Residue edits in a helical minibinder modelled against a Clavibacter S1-family peptidase domain

The binder covers a mixed surface of its target, a Peptidase S1 domain-containing protein from Clavibacter: a greasy strip near the N-terminus, an acidic and aromatic patch formed by strands and loops, and an acidic loop at the far edge. The binder is a 70-residue helical minibinder, and most of its contacts came from its first helix. Structures and outcomes alike were computed by a structure prediction model, which scored each interface; nothing was measured, and whether any design binds is unknown.

Target sequence: MLANLLVAGVAITLGLSGGAPTPTTADPAQSHIVAGRVAPFTPWAVQIVETGGTIAAGREEDCTGVQVDASWVLTARQCTGDTDDIDVYQSNSVTHSGPATPVDRVVVAPKGDIALMHLAAPAPLSAYAPLDLRSGAAASGTGTIEGYGFRAHGKQATRLYAATVRLTGAEVDGFHGAAQEVTGINGVPNDGDSGGPLLVDGRVRALCSQGFGDERDDPHGVSVYALLSQDAAWIRSTTGVRGAGR

Starting design: MEKREERRKLMKQLRRAFRELKYKKYELRWKYRDNKGDPSAEAEYEKEMEKITEQMEEVKKAMKLLKYEE

Backbone model:
Amino acid sequence: MLANLLVAGVAITLGLSGGAPTPTTADPAQSHIVAGRVAPFTPWAVQIVETGGTIAAGREEDCTGVQVDASWVLTARQCTGDTDDIDVYQSNSVTHSGPATPVDRVVVAPKGDIALMHLAAPAPLSAYAPLDLRSGAAASGTGTIEGYGFRAHGKQATRLYAATVRLTGAEVDGFHGAAQEVTGINGVPNDGDSGGPLLVDGRVRALCSQGFGDERDDPHGVSVYALLSQDAAWIRSTTGVRGAGR
Amino acid sequence: MEKREERRKLMKQLRRAFRELKYKKYELRWKYRDNKGDPSAEAEYEKEMEKITEQMEEVKKAMKLLKYEE
Repeated sequence: MLANLLVAGVAITLGLSGGAPTPTTADPAQSHIVAGRVAPFTPWAVQIVETGGTIAAGREEDCTGVQVDASWVLTARQCTGDTDDIDVYQSNSVTHSGPATPVDRVVVAPKGDIALMHLAAPAPLSAYAPLDLRSGAAASGTGTIEGYGFRAHGKQATRLYAATVRLTGAEVDGFHGAAQEVTGINGVPNDGDSGGPLLVDGRVRALCSQGFGDERDDPHGVSVYALLSQDAAWIRSTTGVRGAGR
Repeated sequence: MEKREERRKLMKQLRRAFRELKYKKYELRWKYRDNKGDPSAEAEYEKEMEKITEQMEEVKKAMKLLKYEE
């Protein structure tokens, strides 16, 4: 009865009688971003809270974003398509979030899983996200990811978390754009981390686009980050932000 | 081994399938947004979303089985 599992054109024929699962070595005390650690205070790493649209009454959906100036937040395009109200919080705390900054306009990027959200009123910060609008995918090296996504085993994050990842080559993001594949060193993204930064050499190079299935509980799992370089000109022309360095 | 490479290829195919299903999920949410308040559009949205969700669960099961065969 289960021997004919055919999903999305993929047939499973490899010994599906299934031996006992191998015990994992993942540390169950790790959290958010699965495993990971509390992030240092990062005022431009914002929580995005969405309600209405296709979201059931009394419920909300969360994303992460990076604030690039007083009025603009970069996030994933997947975070923009089905909501009535979008609020941004800069405190790095979910439980003591502070005042909301409403979003009044959303503009989707021409390529990939990238969008910009315009804040209804300017929200000045002590620092804005330093951007890398030039680099493509790397097949070596490490980066840092940040986000407000769910902890392992479905537990909700109470604040911004961070993890180290290995850069493992090129991939395709959730909207068919150019992406960086990463594998977790001590954490992976989870639900709610979409739109959060991948920092390489101190700059945001890409935004969280896709995690995959059961890898959410594995701190070494694969995930995919949408590269900002695919939309560099659009980011500059829409926001006026040039990116740091040359 | 050749079987280890076959598992890697299959896992990549499953990730691609999962990505395409998530894309369809968001595309459906955007399509429905234009028809908010219409009961027949809401019913069709719920039906199609349930179908996508079931397919995503099938892919998750397949990924889990492939991972634990190691």

Numbering runs sequentially along each chain. In the starting design, binder L10 and V59 lay against target L14 and V7. Binder R15 paired with target E215 beside F212 and V222, R19 with target E171, and E20 and Y23 met target H176. Farther along the helix, binder Y26, W30 and R33 covered target Q78, F175, G81 and D82. The starting design was the first incumbent, and each later design was compared with the incumbent of its time.

The first design carried R15→D in helix 1 and Y68→V near the C-terminus. Together they were predicted to be strongly harmful, and the incumbent stayed. Binder R15 had formed a salt bridge with target E215 and lain against F212 and V222, whereas Y68 had only grazed P21. The model gave no reliable placement for the new side chains. A likely reason is that D15 would set a negative charge near the negative E215.

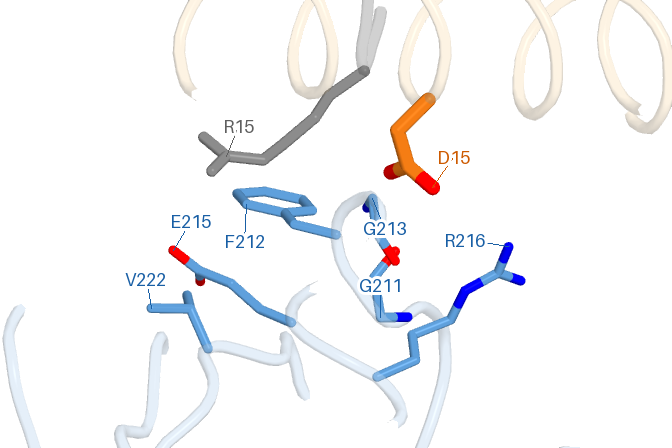
Close-up of R15→D, with the old side chain gray, the new one orange and target residues including F212, E215 and V222 blue. Each close-up shows one of several predicted models, with close polar atoms joined by dashes; the text goes by what most predictions agree on, which may be fewer bonds.

The next design combined R19→T, E20→Q and W30→D, all in helix 1. The set was computed to be unfavorable, and the incumbent was kept. Binder R19 gave up its salt bridge with target E171, though T19 hydrogen-bonded to Q210 and binder R16 took over the pairing with E171. Q20 only skimmed H176, to which E20 had hydrogen-bonded. D30 exchanged packing on G81 for a salt bridge with R77. The loss of aromatic surface at position 30 may have contributed, but the three edits cannot be separated.

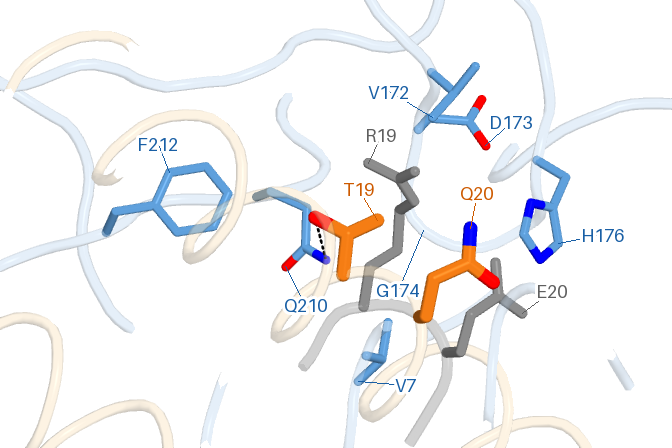
Close-up of R19→T and E20→Q, with target residues including V172, G174, H176 and Q210.

F18→L, in helix 1, and E58→Q, in helix 2, made up the following design. The pair was predicted to be harmless, with no gain to carry forward. L18 still packed on target F212, as F18 had, and E58 had made only slight contact with L5, which Q58 lost. Leucine is also nonpolar, which probably explains why it was tolerated against F212.

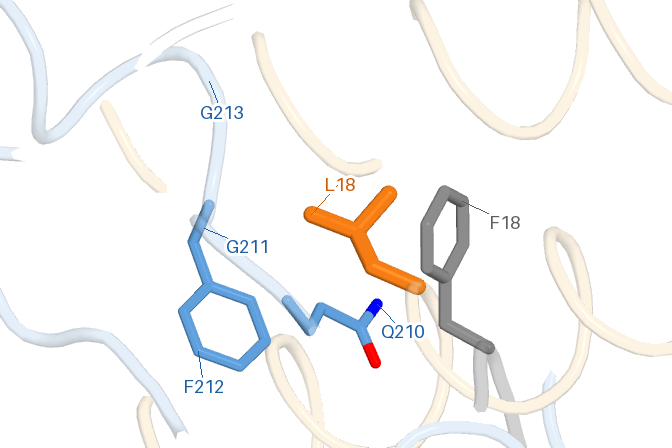
Close-up of F18→L, with target residues Q210, G211, F212 and G213.

Another design joined F18→V, Y23→E and, in helix 2, M63→H. It was computed to be strongly unfavorable, so the incumbent did not change. V18 and H63 both packed on target F212. Binder Y23 had lain against F175 and H176; E23 still met F175 and hydrogen-bonded to H176. Contacts were therefore largely kept, and they do not fully explain the size of the drop. Replacing an aromatic ring with a charged group beside F175 is one plausible cost.

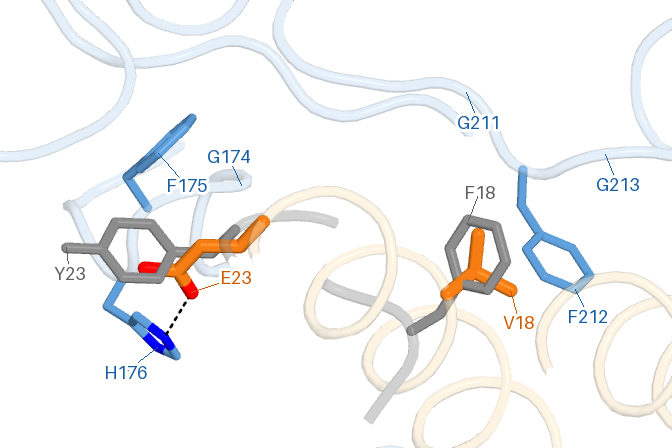
Close-up of Y23→E and F18→V, with target residues including F175, H176 and F212.

R19→F and E20→R came next, side by side in helix 1. This pair was predicted to be severely harmful and was not carried forward. The incumbent's R19 paired with target E171 and its E20 hydrogen-bonded to H176, but the new side chains had no dependable placement, so their contacts cannot be read. F19 could not have replaced the lost charge pairing with E171, which may be part of the reason.

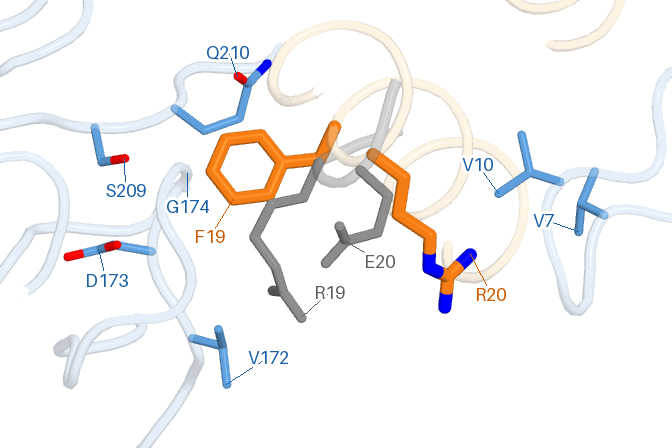
Close-up of R19→F and E20→R, with target residues including V172, D173, G174 and Q210.

The next design held E20→W and Y68→F. Its computed effect was strongly unfavorable, and the incumbent remained. W20 lost the hydrogen bond to target H176 and made only light contact with V7 and A8, while F68 had no lasting partner. The binder also shifted: R16 now paired with E171, but R15 no longer packed on F212, nor Y23 on H176. Tryptophan's bulk probably fitted poorly where a smaller acidic side chain had sat.

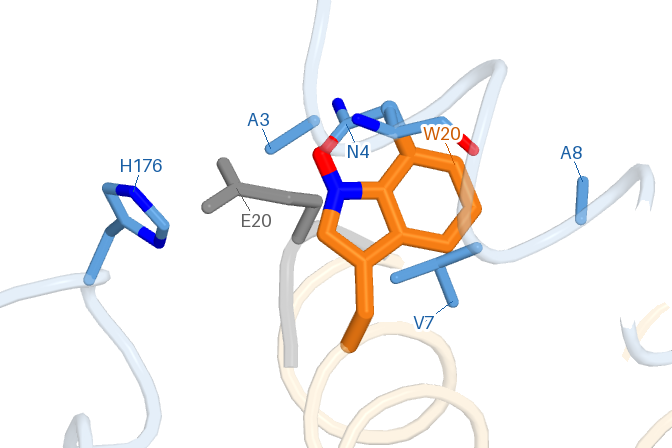
Close-up of E20→W, with target residues including V7, A8 and H176.

Q13→D, R19→D and Y23→L were then combined in helix 1. The trio was predicted to be very harmful, leaving the incumbent in place. Q13 had only brushed target V10, whereas R19 and Y23 had held E171 and the F175–H176 pair. No trustworthy placement was obtained for the new residues. D19 would bring a negative charge toward the acidic E171, a probable source of repulsion.

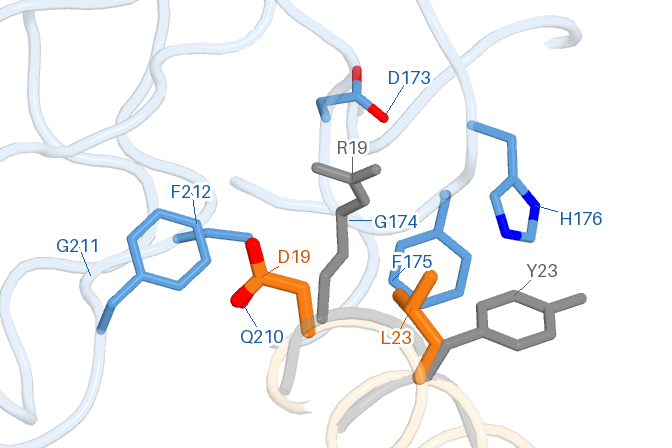
Close-up of R19→D and Y23→L, laid onto the earlier design's pose, with target residues including F175, H176 and Q210.

In the following design, R33→N lay near the end of helix 1 and Q55→R in helix 2. They were computed to be neither favorable nor unfavorable to any clear degree, and the incumbent stayed. N33 still packed on target D82, as R33 had, while R55 lost a slight contact with V7. The retained contact with D82 may account for the small effect, even without the arginine's charge.

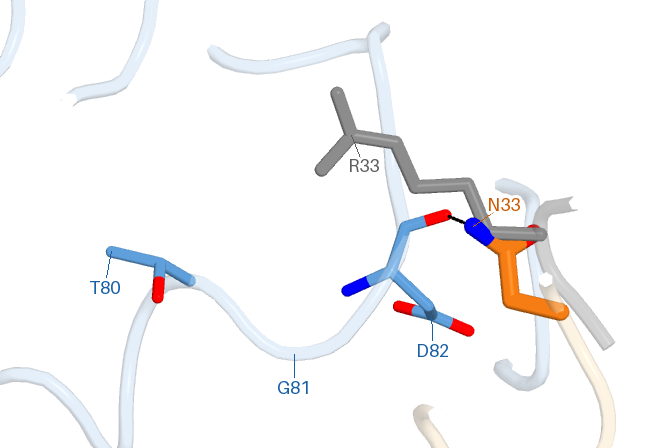
Close-up of R33→N, with target residues T80, G81 and D82.

R19→S in helix 1 was paired with K64→R in helix 2. The two edits were predicted to be helpful together, and this design became the incumbent. S19 kept only packing on target Q210, but binder R16 picked up the salt bridge with E171 and K22 hydrogen-bonded to Q210. R64 still packed on D214 and now formed a salt bridge with it. The small serine perhaps let neighboring residues settle closer, though the gain belongs to the pair.

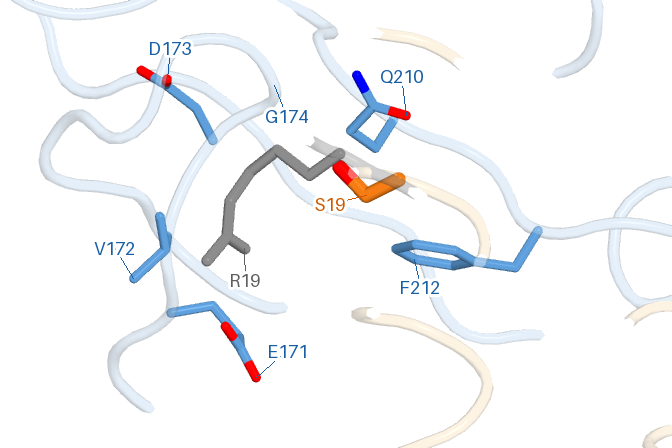
Close-up of R19→S, with target residues including E171, V172, G174 and Q210.

On this new incumbent, E20→S, Y26→W and R29→K were introduced together in helix 1. The result was computed to be strongly unfavorable, so none was kept. S20 found no partner in place of target H176. W26 packed only on F175, where Y26 had also covered Q78 and G81. K29 exchanged contacts with T54 and E61 for a salt bridge with D82. Serine is probably too short to replace the glutamate's hydrogen bond, but the other edits may share the blame.

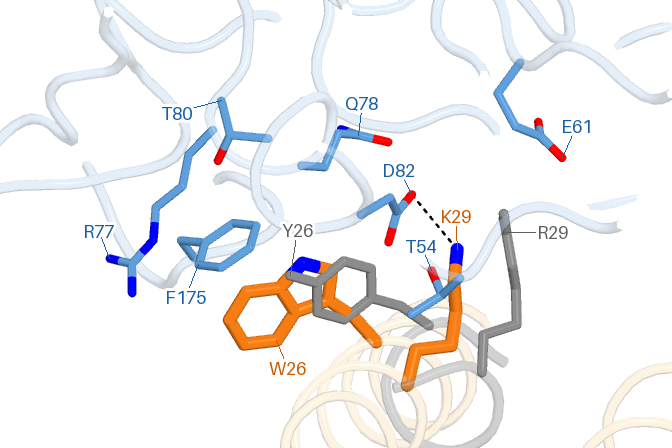
Close-up of Y26→W and R29→K, with target residues including T54, E61, Q78, D82 and F175.

L10→Q and K22→A, both in helix 1, formed the next design. They were predicted to be harmless, and the incumbent was retained. Residue 10 had no steady contact before or after. A22 lost the hydrogen bond and packing that K22 had made with target Q210, leaving a slight touch. That polar contact was therefore probably worth little by itself.

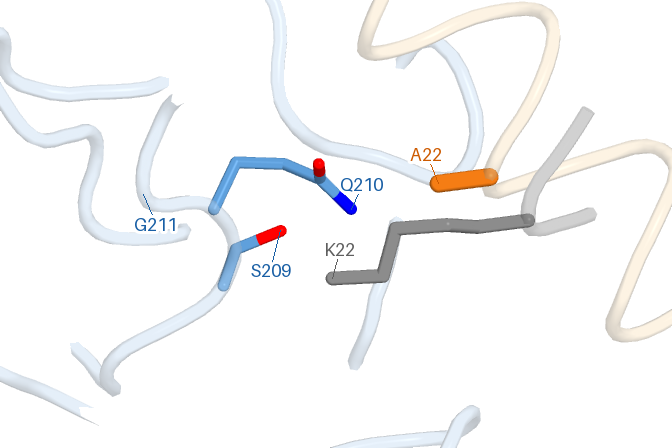
Close-up of K22→A, with target residues S209, Q210 and G211.

Then came R15→V, with K60→H in helix 2 and K67→R beyond it. In combination they were computed to be highly unfavorable, and the incumbent stood. V15 still packed on target F212 but lost V222 and the salt bridge with E215. H60 made weaker contact around G213, while R67 paired with both D214 and D218. The uncharged valine could not answer E215, a likely part of the loss.

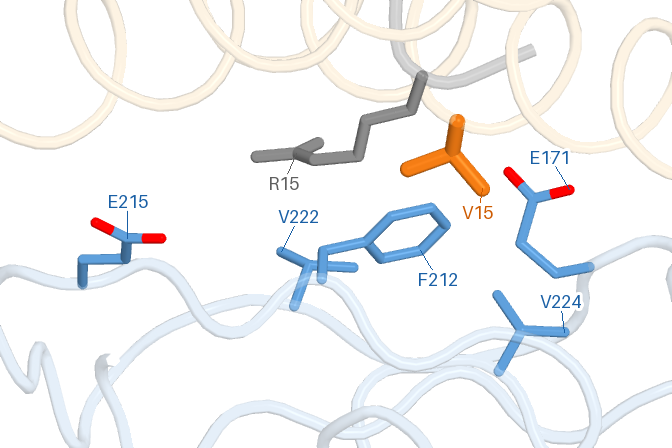
Close-up of R15→V, with target residues including F212, E215 and V222.

L14→Q in helix 1 and R64→Q in helix 2 were tested together. Little change was predicted, so the edits counted as harmless and were not carried forward. Q14 lost its packing on target I12, and Q64 lost the salt bridge with D214, keeping only a faint contact. Both contacts probably lay where the interface could spare them.

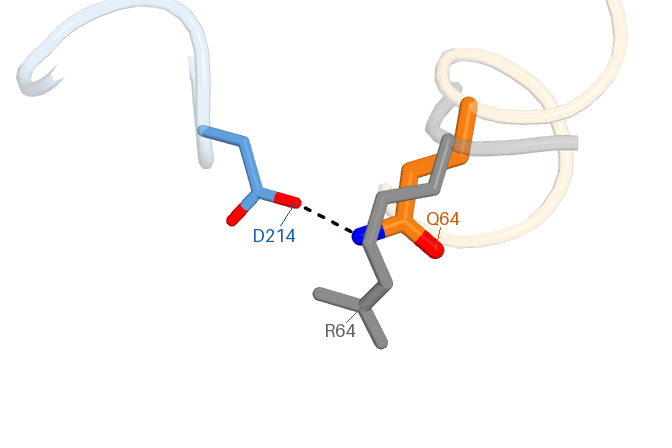
Close-up of R64→Q, with target residue D214.

The next design contained A17→M in helix 1 with E54→K and R64→K in helix 2. It too was computed to be about neutral, and the incumbent remained. Positions 17 and 54 lacked steady contacts before and after, and K64 lost touch with target D214. Meanwhile, binder R29 paired with D82 and R33 packed on T54. These new contacts may have offset the lost one.

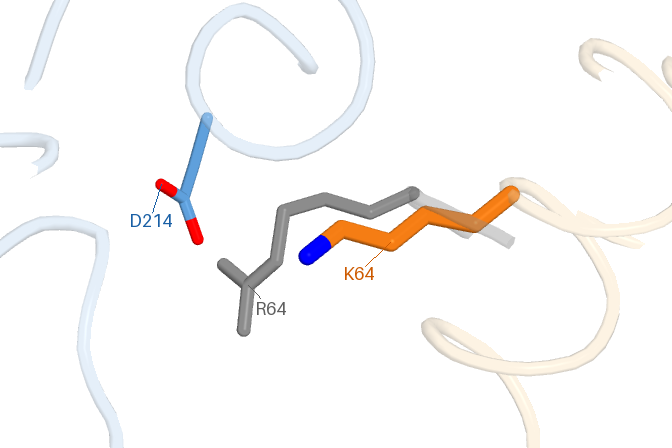
Close-up of R64→K, with target residue D214.

K22→W and Y26→I, in helix 1, were joined by E70→D at the C-terminus. The set was predicted to be helpful, and the design became the incumbent. W22 packed on target Q78, G174, F175 and Q210, where K22 had met only Q210. I26 retreated to a light touch on F175, and residue 70 had no contact either way. Binder W30 also gained Q78 and a hydrogen bond to D82. Tryptophan's broad aromatic surface probably suited the patch around F175, although the edits were not tested apart.

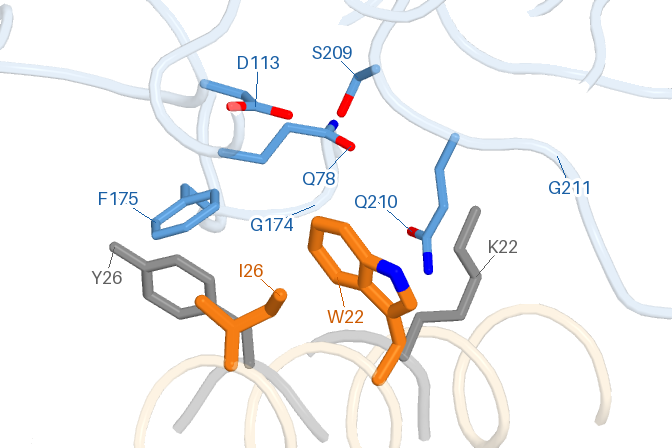
Close-up of K22→W and Y26→I, with target residues including Q78, G174, F175 and Q210.

R33→H in helix 1 was combined with E48→L and M63→Y in helix 2. This design was computed to be unfavorable, and the incumbent was unchanged. H33 packed on target G53, T54 and D82 and hydrogen-bonded to D84, but the salt bridge R33 had made with D84 was gone. Y63 touched F212, E215 and V222 only lightly, where M63 had packed on F212; residue 48 had no partner. Histidine's weaker positive charge may have served this acidic loop less well.

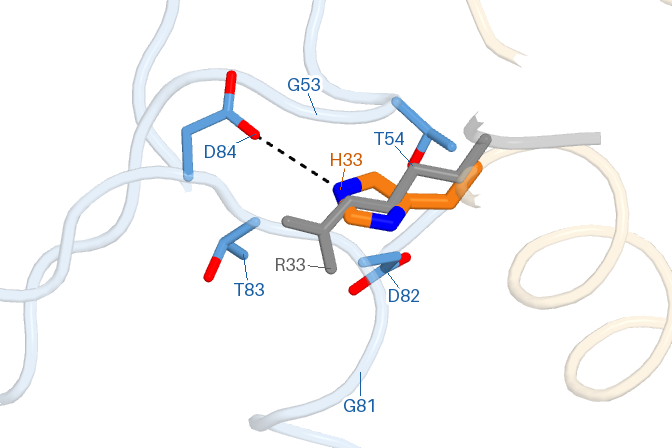
Close-up of R33→H, with target residues including T54, G81, D82 and D84.

The overall best was therefore the incumbent carrying R19→S, K64→R, K22→W, Y26→I and E70→D. It was predicted to be better than the starting design, with a confidently modelled interface.

Final design: MEKREERRKLMKQLRRAFSELWYKKIELRWKYRDNKGDPSAEAEYEKEMEKITEQMEEVKKAMRLLKYED

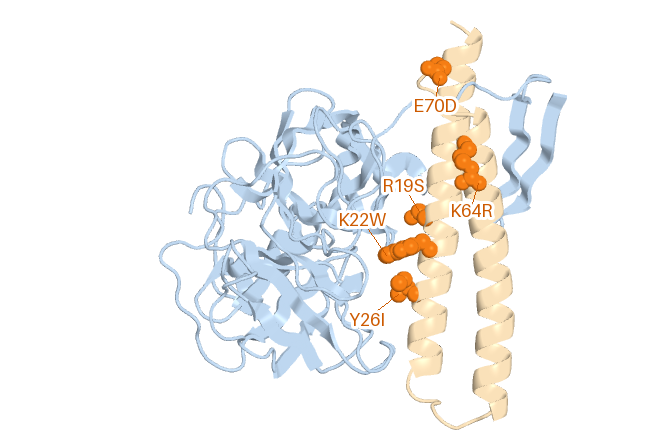
The whole final complex, with the target pale blue, the binder pale orange and the side chains that differ from the start shown as orange spheres.

For this target, the predictions favor a first helix that matches each part of the surface. Position 15 favored arginine, which can pair with target E215 and cover F212 and V222; aspartate and valine both appeared in strongly harmful sets. Position 20 favored glutamate facing H176, since glutamine, arginine, tryptophan and serine all came in losing combinations. At position 19, serine was part of a helpful pair, while threonine, phenylalanine and aspartate were in harmful sets; R16 could supply the charge for E171. Around F175, the predictions favor an aromatic side chain at 23 and tryptophan at 22, the latter with the doubt that Y26→I came with it. Position 18 wants a nonpolar side chain against F212: leucine was tolerated, but valine came in a poor set.

Near D82 and D84, arginine at 33 was the safer choice, though asparagine was harmless in the earlier pose. Positions 14 and 64 looked more forgiving. What to avoid is negative charge facing E171 or E215, and the loss of the partner for H176. Because every design combined edits, these preferences remain inferences to be tested one residue at a time.